A leucine, lying on a helix among glutamines and a glutamate, marks this site on the target, the transcriptional regulator MntR from Bacillota. The structures here are computed, and each outcome reflects a prediction rather than a measured affinity.

Target: MWILLSPSLEDYLEEIYRFHTSLGVVRVTDISHKLNVSLPSVTKAMRKLKALNYITYQKYGHIALTATGNETGKFLVRRNQIIQEFLLMLQANCNIAAEAEAIEHYLSKSTIGSFQALVVFMRKNPDVYQQFYAFLESCQMLDS

Starting minibinder, 70 residues: SMTPQEEWLNRRQRELMEYEIAYIRRMLDEGRGDEVRRSFDRLARIADQNMSPEDAAEYKARLEALRRRL

The two are predicted to dock like this:
């Protein structure tokens, strides 16, 4: 059975993975600051992730990823990046990071794969990409 | 200074700008500059919206140099 994490727990696991890969150490206080949430909230989320076998506790209170946690965290980061590249390709006038964060939890793996395929296709076909952008500009789909 | 995530996004935006500039340069070299005339203002706006002030200034200067070939 495939186990779904809540959007909130996905955000925690994603940040655990990002700190793990960037700093080599994962601390509750760093998560609290990055996500702008209270330490009690972080502690509660960590207990849930541990119960689901995504993390373990190490010496000195450090957090470590299990194999499942590492695989899932890697996917969550890739998902976020694919959505950001898709939004970059559209050249939308928006906060790309914020919009990716807002929608990423609700997209299927199949949809994410299609986003990635479209980005790659456009990068391999510059004439098509230019035609698409010219059309997009002419549409004014969200005119005020 | 930028966070690692902001640095990653800035790098991807630089790559997209280079991709777009290469296409503009190709069109100009082929005598097809009219097909990319609209791209200059669009890319300058995107640089201002999505890049650091330093990177935006660099790309806007490169875009203006190419625009003079029209």
């Amino acid at each position: 059975m495939w186990i779904l994490l809540s959007p909130s727990l996905e955000d925690y696991l994603e940040e655990i993975y990002r700190f793990h890969t960037s700093l080599g150490v994962v601390r509750v206080t760093d998560i609290s600051h990055k996500l702008n949430v209270s330490l009690p909230s972080v502690t509660k989320a960590m207990r849930k992730l541990k119960a689901l076998n995504y993390i373990t506790y190490q010496k000195y209170g450090h957090i470590a990823l299990t194999a499942t946690g590492n695989e899932t965290g890697k996917f969550l980061v890739r998902r976020n990046q694919i959505i950001q590249e898709f939004l970059l390709m559209l050249q939308a006038n928006c906060n790309i990071a914020a919009e990716a964060e807002a929608i990423e939890h609700y997209l299927s793996k199949s949809t994410i794969g299609s986003f990635q395929a479209l980005v790659v296709f456009m990068r391999k076909n510059p004439d098509v990409y230019q035609q698409f952008y010219a059309f997009l500009e002419s549409c004014q789909m969200l005119d005020s | 200074s930028m966070t690692p995530q902001e640095e990653w996004l800035n790098r991807r935006q630089r790559e997209l700008m280079e991709y777009e500039i290469a296409y503009i340069r190709r069109m100009l070299d082929e005598g097809r500059g009219d097909e990319v005339r609209r791209s200059f203002d669009r890319l300058a706006r995107i640089a201002d919206q999505n890049m650091s002030p330093e990177d935006a200034a660099e790309y806007k200067a490169r875009l203006e140099a190419l625009r003079r070939r029209l």

Two binder helices face the site. Each design is built from, and compared with, the parent sequence, the best so far. Replaced residues are always the binder's, and the partners they touch are the target's.

The first design has serine in place of Gln13, methionine in place of Tyr19, serine in place of Ile46 and tryptophan in place of Asn50. Tyr19 hydrogen bonds to the Met122 backbone and rests against Arg123, Pro126 and Tyr129. Ile46 touches Gln91, while Gln13 and Asn50 graze Leu88. What these replacements produce is weaker predicted binding. No reliable pose emerges, and no single replacement can be blamed.

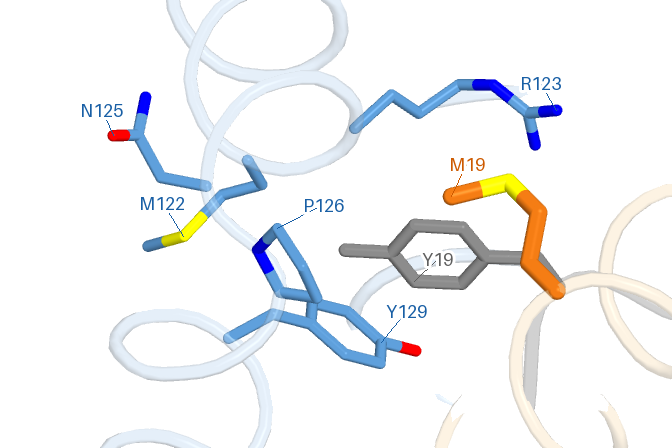
Methionine in place of Tyr19, overlaid on the parent's pose near Met122, Arg123 and Tyr129, with the old side chain gray, the new one orange and the target's residues blue. The close-ups each come from a single predicted structure, whose polar contacts are dashed; the text counts only contacts that most of the models share.

Next come serine in place of Tyr23, which lies against Pro126, Asp127 and Gln130, and glutamine in place of Ile46, the neighbor of Gln91. The pair yields a binder expected to grip less firmly than the parent sequence. Its placement is uncertain, but lost nonpolar surface is a plausible cause.

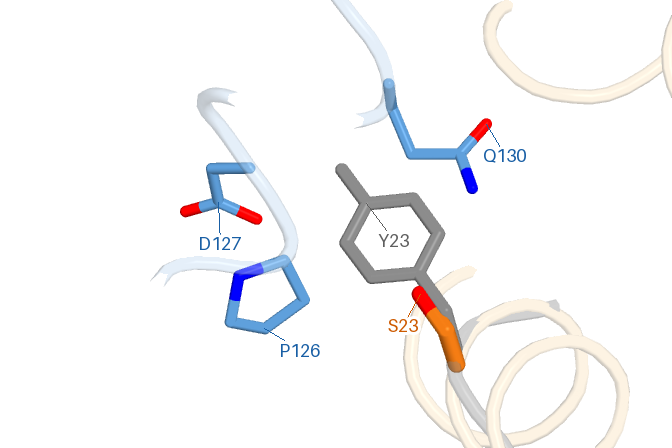
Serine in place of Tyr23, overlaid on the parent's pose near Pro126, Asp127 and Gln130.

Tyrosine in place of Leu16, which touches only Tyr129, is predicted to enhance affinity. The pose shifts, and the new ring meets Leu88, Met89 and Tyr129 while its hydroxyl hydrogen bonds to Glu85. Tyrosine probably suits this spot because it serves both the nonpolar patch and the acid beside it. The binder's Tyr19 loses its backbone hydrogen bond to Met122, but this design becomes the parent sequence.

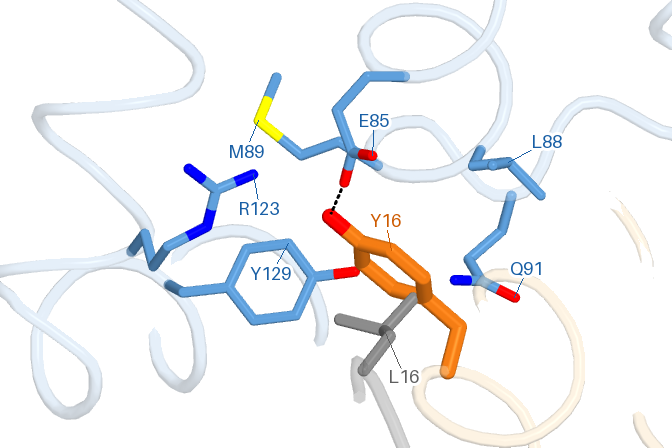
Tyrosine in place of Leu16, among Glu85, Leu88, Met89 and Tyr129.

Another design combines isoleucine in place of Leu9, tryptophan in place of Glu35, glutamine in place of Arg45 and arginine in place of Gln49. Leu9 sits against Leu88 and Ile96, and Gln49 hydrogen bonds to Asn93 and the Asn95 backbone. Glu35 and Arg45 only brush Glu137 and Asn93, respectively. The result is weaker predicted binding, with no dependable pose to explain it.

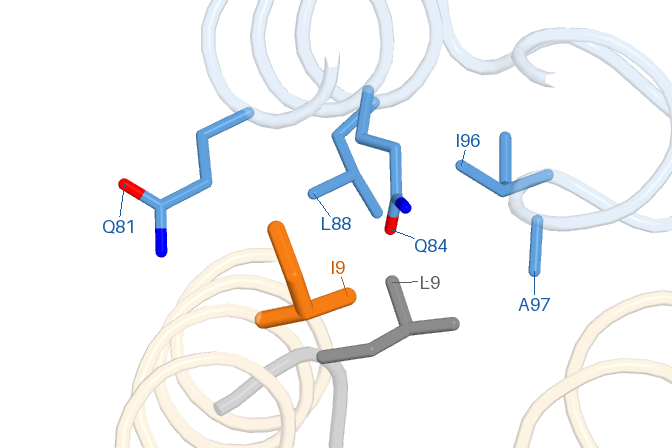
Isoleucine in place of Leu9, overlaid on the parent's pose near Leu88 and Ile96.

Leucine in place of Ile46, which now leans on Asn93, yields a binder modelled to hold the target less firmly. It cannot be placed with confidence. Since the two residues are isomers, shape may matter here beyond hydrophobicity.

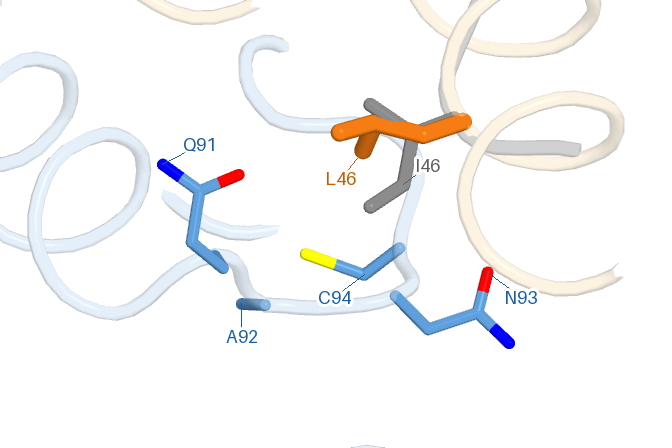
Leucine in place of Ile46, overlaid on the parent's pose near Gln91 and Asn93.

The next design carries asparagine in place of Gln5, histidine in place of Leu9, asparagine in place of Tyr23 and aspartate in place of Leu43. The old residues touch, in order, the target's Arg18, Leu88 and Ile96, Gln130 and Tyr133, and, faintly, Gln91. The set is predicted to reduce affinity sharply, and the pose is unresolved. Polar groups at formerly hydrophobic positions could cost both interface packing and binder stability.

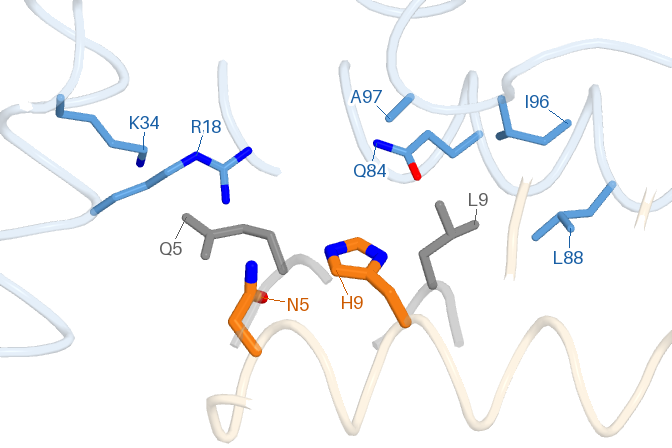
Histidine in place of Leu9 and asparagine in place of Gln5, overlaid on the parent's pose near the target's Arg18, Leu88 and Ile96.

Lysine in place of Arg12 arrives with methionine in place of Tyr19. Arg12 forms a salt bridge with Glu85 but lies near the like-charged Arg123, and Tyr19 contacts Tyr129 and Gln130. What the pair produces is tighter predicted binding, and both are carried forward. Lys12 lies along Glu85, still near Arg123, and Met19 keeps the Tyr129 contact. The binder's Glu15 and Arg26 gain salt bridges to Arg123 and Asp127, respectively, which may explain the improvement, though neither replacement can be credited alone.

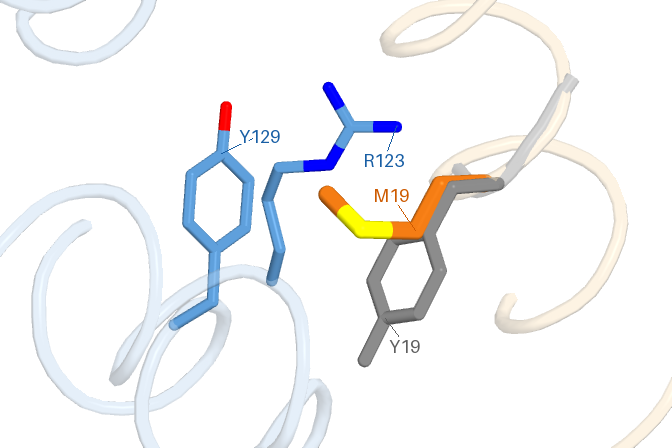
Methionine in place of Tyr19 near Arg123 and Tyr129, with the old binder overlaid on the new pose.

Glutamine in place of Lys12, the residue beside Glu85 and Arg123, yields a binder expected to grip less firmly. Gln12 hydrogen bonds to Arg123, but the binder's Tyr16 loses Glu85 and its Gln5 loses a hydrogen bond to the target's Lys34. A positive charge here may help keep Glu85 in position, outweighing the nearby repulsion.

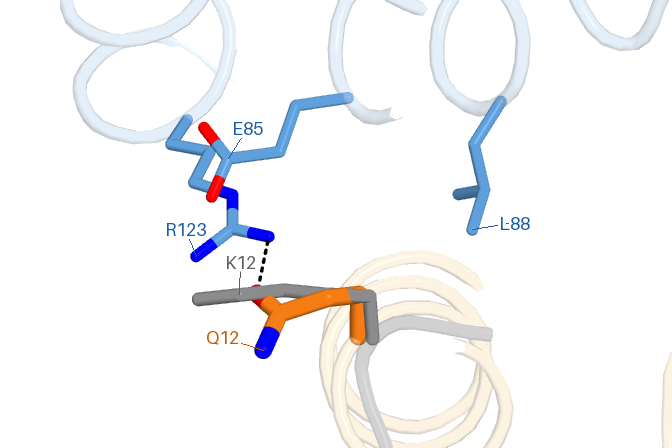
Glutamine in place of Lys12, near Glu85, Leu88 and Arg123.

Valine in place of Arg42 is paired with threonine in place of Asn50. Arg42 hydrogen bonds to Gln91 and touches Tyr133, whereas Asn50 skims Ile96. The pair is predicted to reduce affinity greatly, leaving no trustworthy pose. Valine cannot supply arginine's hydrogen bond, and both new residues are beta-branched, which may unsettle the helix.

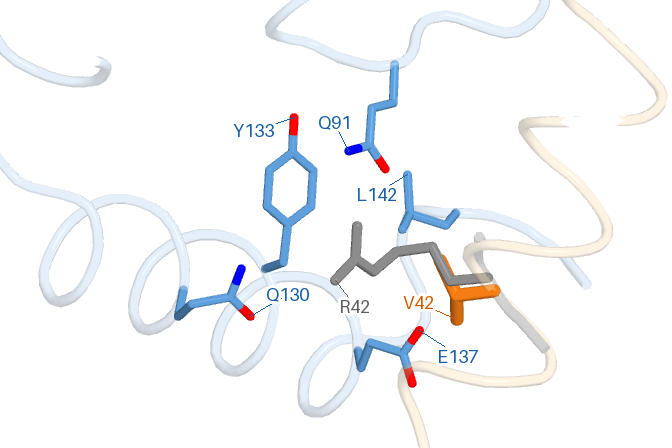
Valine in place of Arg42, overlaid on the parent's pose near Gln91, Tyr133 and Glu137.

A further design has asparagine in place of Tyr16, glutamine in place of Tyr23, tyrosine in place of Ile46 and serine in place of Gln49. Tyr16 spans Glu85, Leu88, Met89, Arg123 and Tyr129. Tyr23 meets Asp127 and Gln130, Ile46 meets Gln91, and Gln49 grazes Asn93. Together the replacements produce much weaker predicted binding and an uncertain pose. Removing the well-connected Tyr16 ring is a likely contributor.

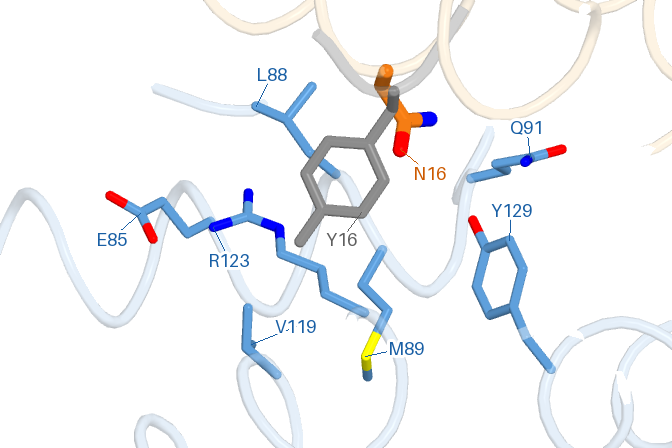
Asparagine in place of Tyr16, near Glu85, Leu88, Met89 and Tyr129.

Isoleucine in place of Gln13, which rests on Leu88, yields a binder computed to grip less firmly. Ile13 also touches Leu88, but the binder's Leu9 loses that contact and its Tyr16 loses Glu85. The branched side chain may crowd its neighbors on the helix.

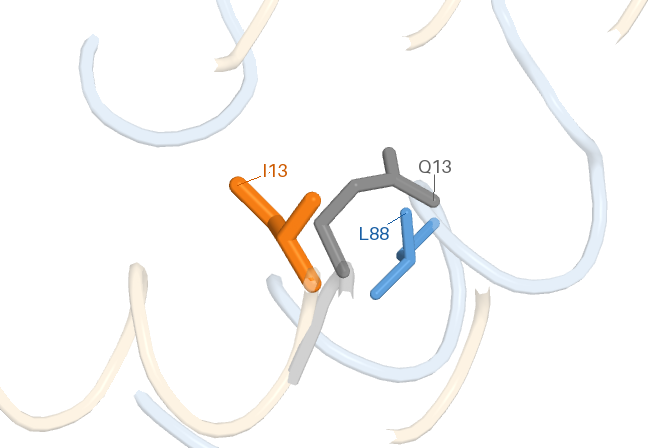
Isoleucine in place of Gln13, beside Leu88.

Lysine in place of Tyr16, the ring reaching from Glu85 to Tyr129, is predicted to reduce affinity. Lys16 touches Leu88 and hydrogen bonds to Tyr133, but forms no salt bridge with Glu85, and the one between the binder's Glu15 and Arg123 disappears. A flexible chain apparently cannot cover this patch as the ring does.

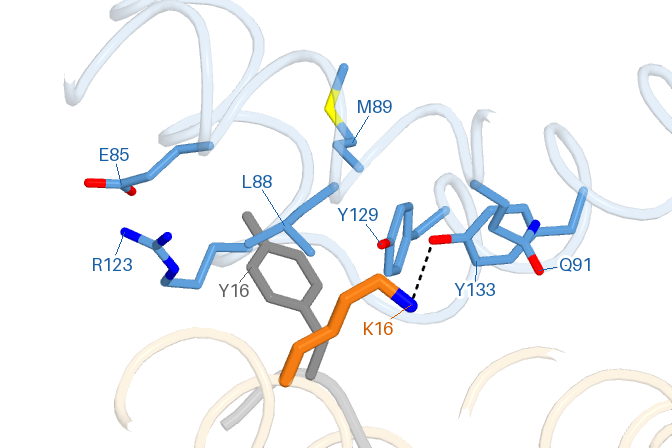
Lysine in place of Tyr16, near Glu85, Leu88, Tyr129 and Tyr133.

Next are leucine in place of Gln5, glutamine in place of Tyr23, glutamine in place of Arg26 and asparagine in place of Arg42. Gln5 contacts the target's Arg18 and Lys34, Tyr23 touches Asp127 and Gln130, Arg26 pairs with Asp127, and Arg42 meets Gln91 and Tyr133. What they produce is far weaker predicted binding, without a settled pose. Losing several polar links at once may be responsible.

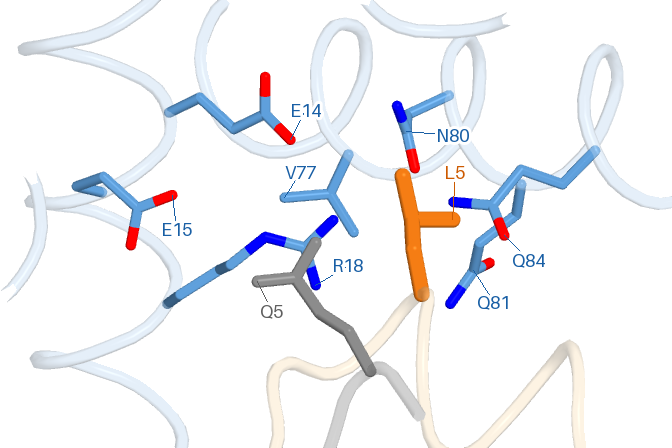
Leucine in place of Gln5, overlaid on the parent's pose near the target's Glu14, Arg18 and Gln81.

Another design brings asparagine in place of Ser1, alanine in place of Gln13, arginine in place of Tyr23 and lysine in place of Gln49. Ser1 has no lasting contact, Gln13 rests on Leu88, Tyr23 meets Asp127 and Gln130, and Gln49 brushes Asn93. The set yields a binder predicted to grip far more firmly, and it becomes the parent sequence. Lys49 hydrogen bonds to Asn93 and its backbone and touches Cys94. Arg23 lies against Gln130 and Tyr133, Ala13 just reaches Leu88, and Asn1 stays free. The binder's Arg38 gains a backbone hydrogen bond to Glu137 and a salt bridge to Asp143, while its Arg26 loses Asp127. Firmer anchoring of the second helix may explain the gain, but no replacement is isolated.

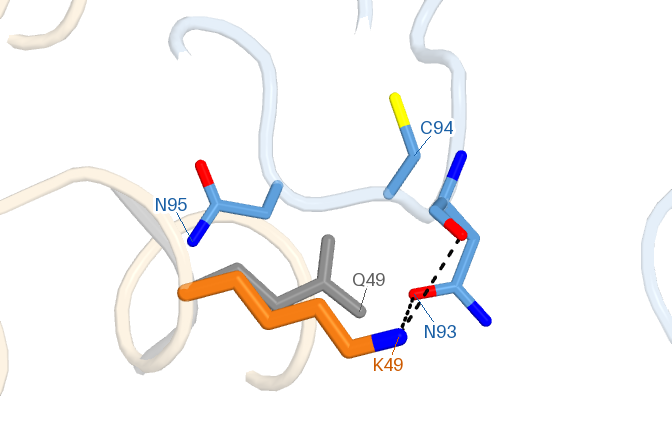
Lysine in place of Gln49 near Asn93, Cys94 and Asn95, with the old binder overlaid on the new pose.

Glutamine in place of Trp8 comes with histidine in place of Arg26. Trp8 covers Gln81 and Gln84, while Arg26 hardly reaches Gln130. The pair is predicted to reduce affinity steeply. Gln8 hydrogen bonds to Gln81 but leaves Gln84, and His26 has no stable partner. Although the binder's Lys12 gains a salt bridge to Glu85, its Leu9 loses Leu88 and its Tyr16 loses Glu85. The broad indole probably helps seat the first helix.

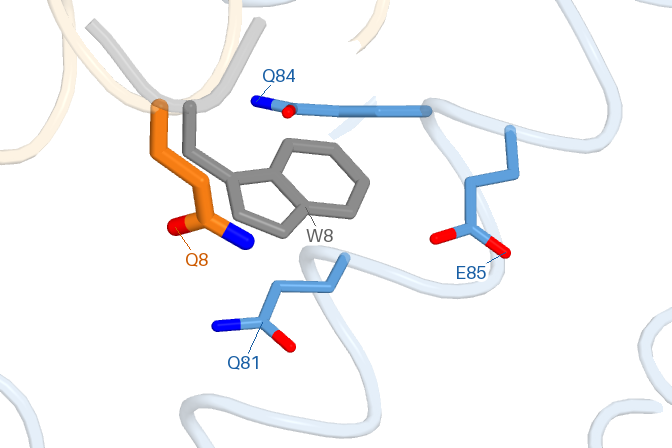
Glutamine in place of Trp8, near Gln81, Gln84 and Glu85.

What tryptophan in place of Ile46, the neighbor of Gln91, produces is much weaker predicted binding. Trp46 reaches Leu88 and Gln91 and hydrogen bonds to the Ala92 backbone, but the binder's Arg38 loses its Glu137 contacts and its Arg23 loses Tyr133. The bulky ring may gain local contacts by levering the binder away elsewhere.

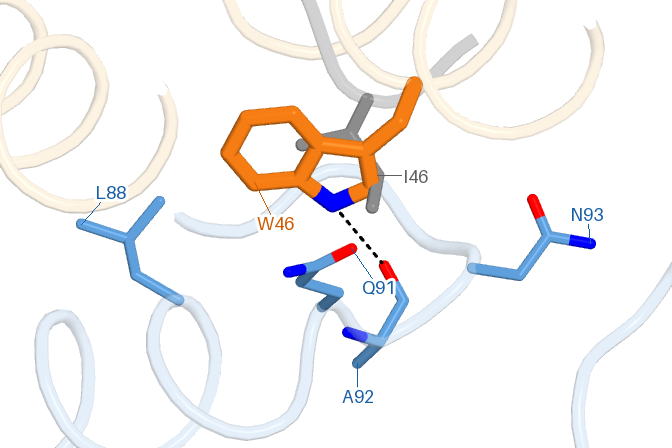
Tryptophan in place of Ile46, near Leu88, Gln91 and Ala92.

The next design has aspartate in place of Gln5, isoleucine in place of Leu9, leucine in place of Ala13 and leucine in place of Met19. Gln5 contacts the target's Arg18 and Lys34, and Leu9 meets Gln84, Leu88 and Ile96. Ala13 grazes Leu88, and Met19 touches Tyr129. This binder is expected to grip far less firmly. Its pose is unreliable, so crowding around Leu88 is only a guess.

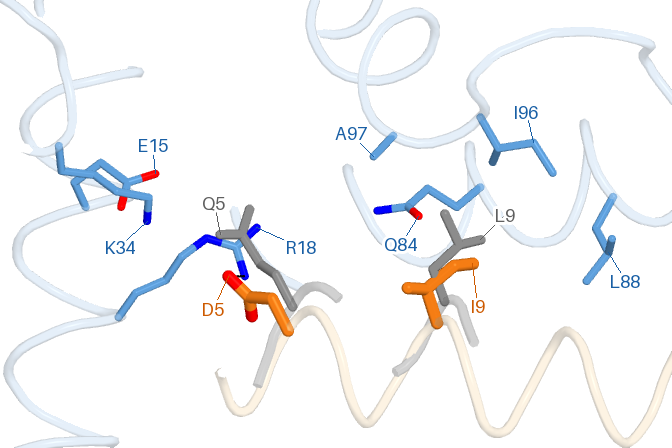
Aspartate in place of Gln5 and isoleucine in place of Leu9, near the target's Arg18, Lys34, Leu88 and Ile96.

Threonine in place of Val36 is joined by asparagine in place of Leu43, arginine in place of Lys49 and glutamate in place of Asn50. Val36 and Leu43 skim Glu137 and Gln91, respectively. Lys49 hydrogen bonds to Asn93, and Asn50 to the backbone of Cys94 and Ile96. The set is predicted to reduce affinity heavily, and no credible pose remains. Disrupted bonding to the target's loop is one possible cause.

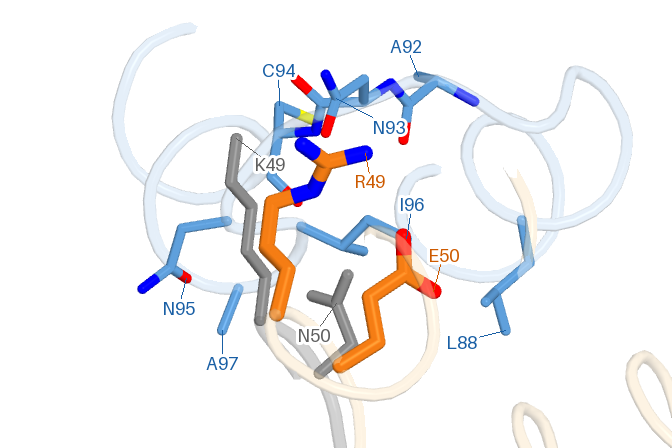
Glutamate in place of Asn50 and arginine in place of Lys49, overlaid on the parent's pose near Asn93, Cys94 and Ile96.

The best design overall is therefore the parent sequence carrying Asn1, Lys12, Ala13, Tyr16, Met19, Arg23 and Lys49. It has a confidently modelled interface and is predicted to bind far better than the start.

Final sequence: NMTPQEEWLNRKAREYMEMEIARIRRMLDEGRGDEVRRSFDRLARIADKNMSPEDAAEYKARLEALRRRL

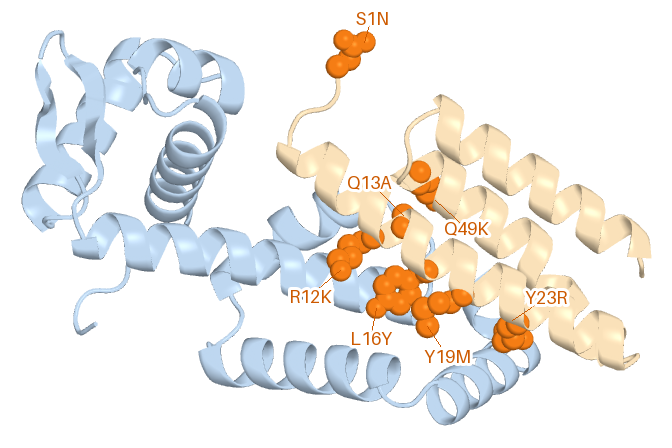
The final complex, with the target pale blue, the binder pale orange and side chains that differ from the start as orange spheres.

On the binder's first helix, the predictions favor tyrosine at position 16, covering the target's Leu88, Met89 and Tyr129 while hydrogen bonding to Glu85. They also favor lysine over glutamine at 12. The best design keeps a broad aromatic at 8 against Gln81 and Gln84, leucine at 9 against Leu88 and Ile96, and an acid at 15 facing Arg123. Alanine at 13, methionine at 19 and arginine at 23 fit, though each is supported only in combination.

On the second helix, the predictions favor isoleucine at 46 beside the target's Gln91. Around it, the best design uses arginines at 38 and 42 for the acidic Asp143 and Glu137, and lysine at 49 and asparagine at 50 to hydrogen bond with the target's loop and the start of its next helix. They disfavor isoleucine at 13, lysine at 16, leucine or tryptophan at 46 and, more generally, a new local contact that comes at the cost of established ones elsewhere.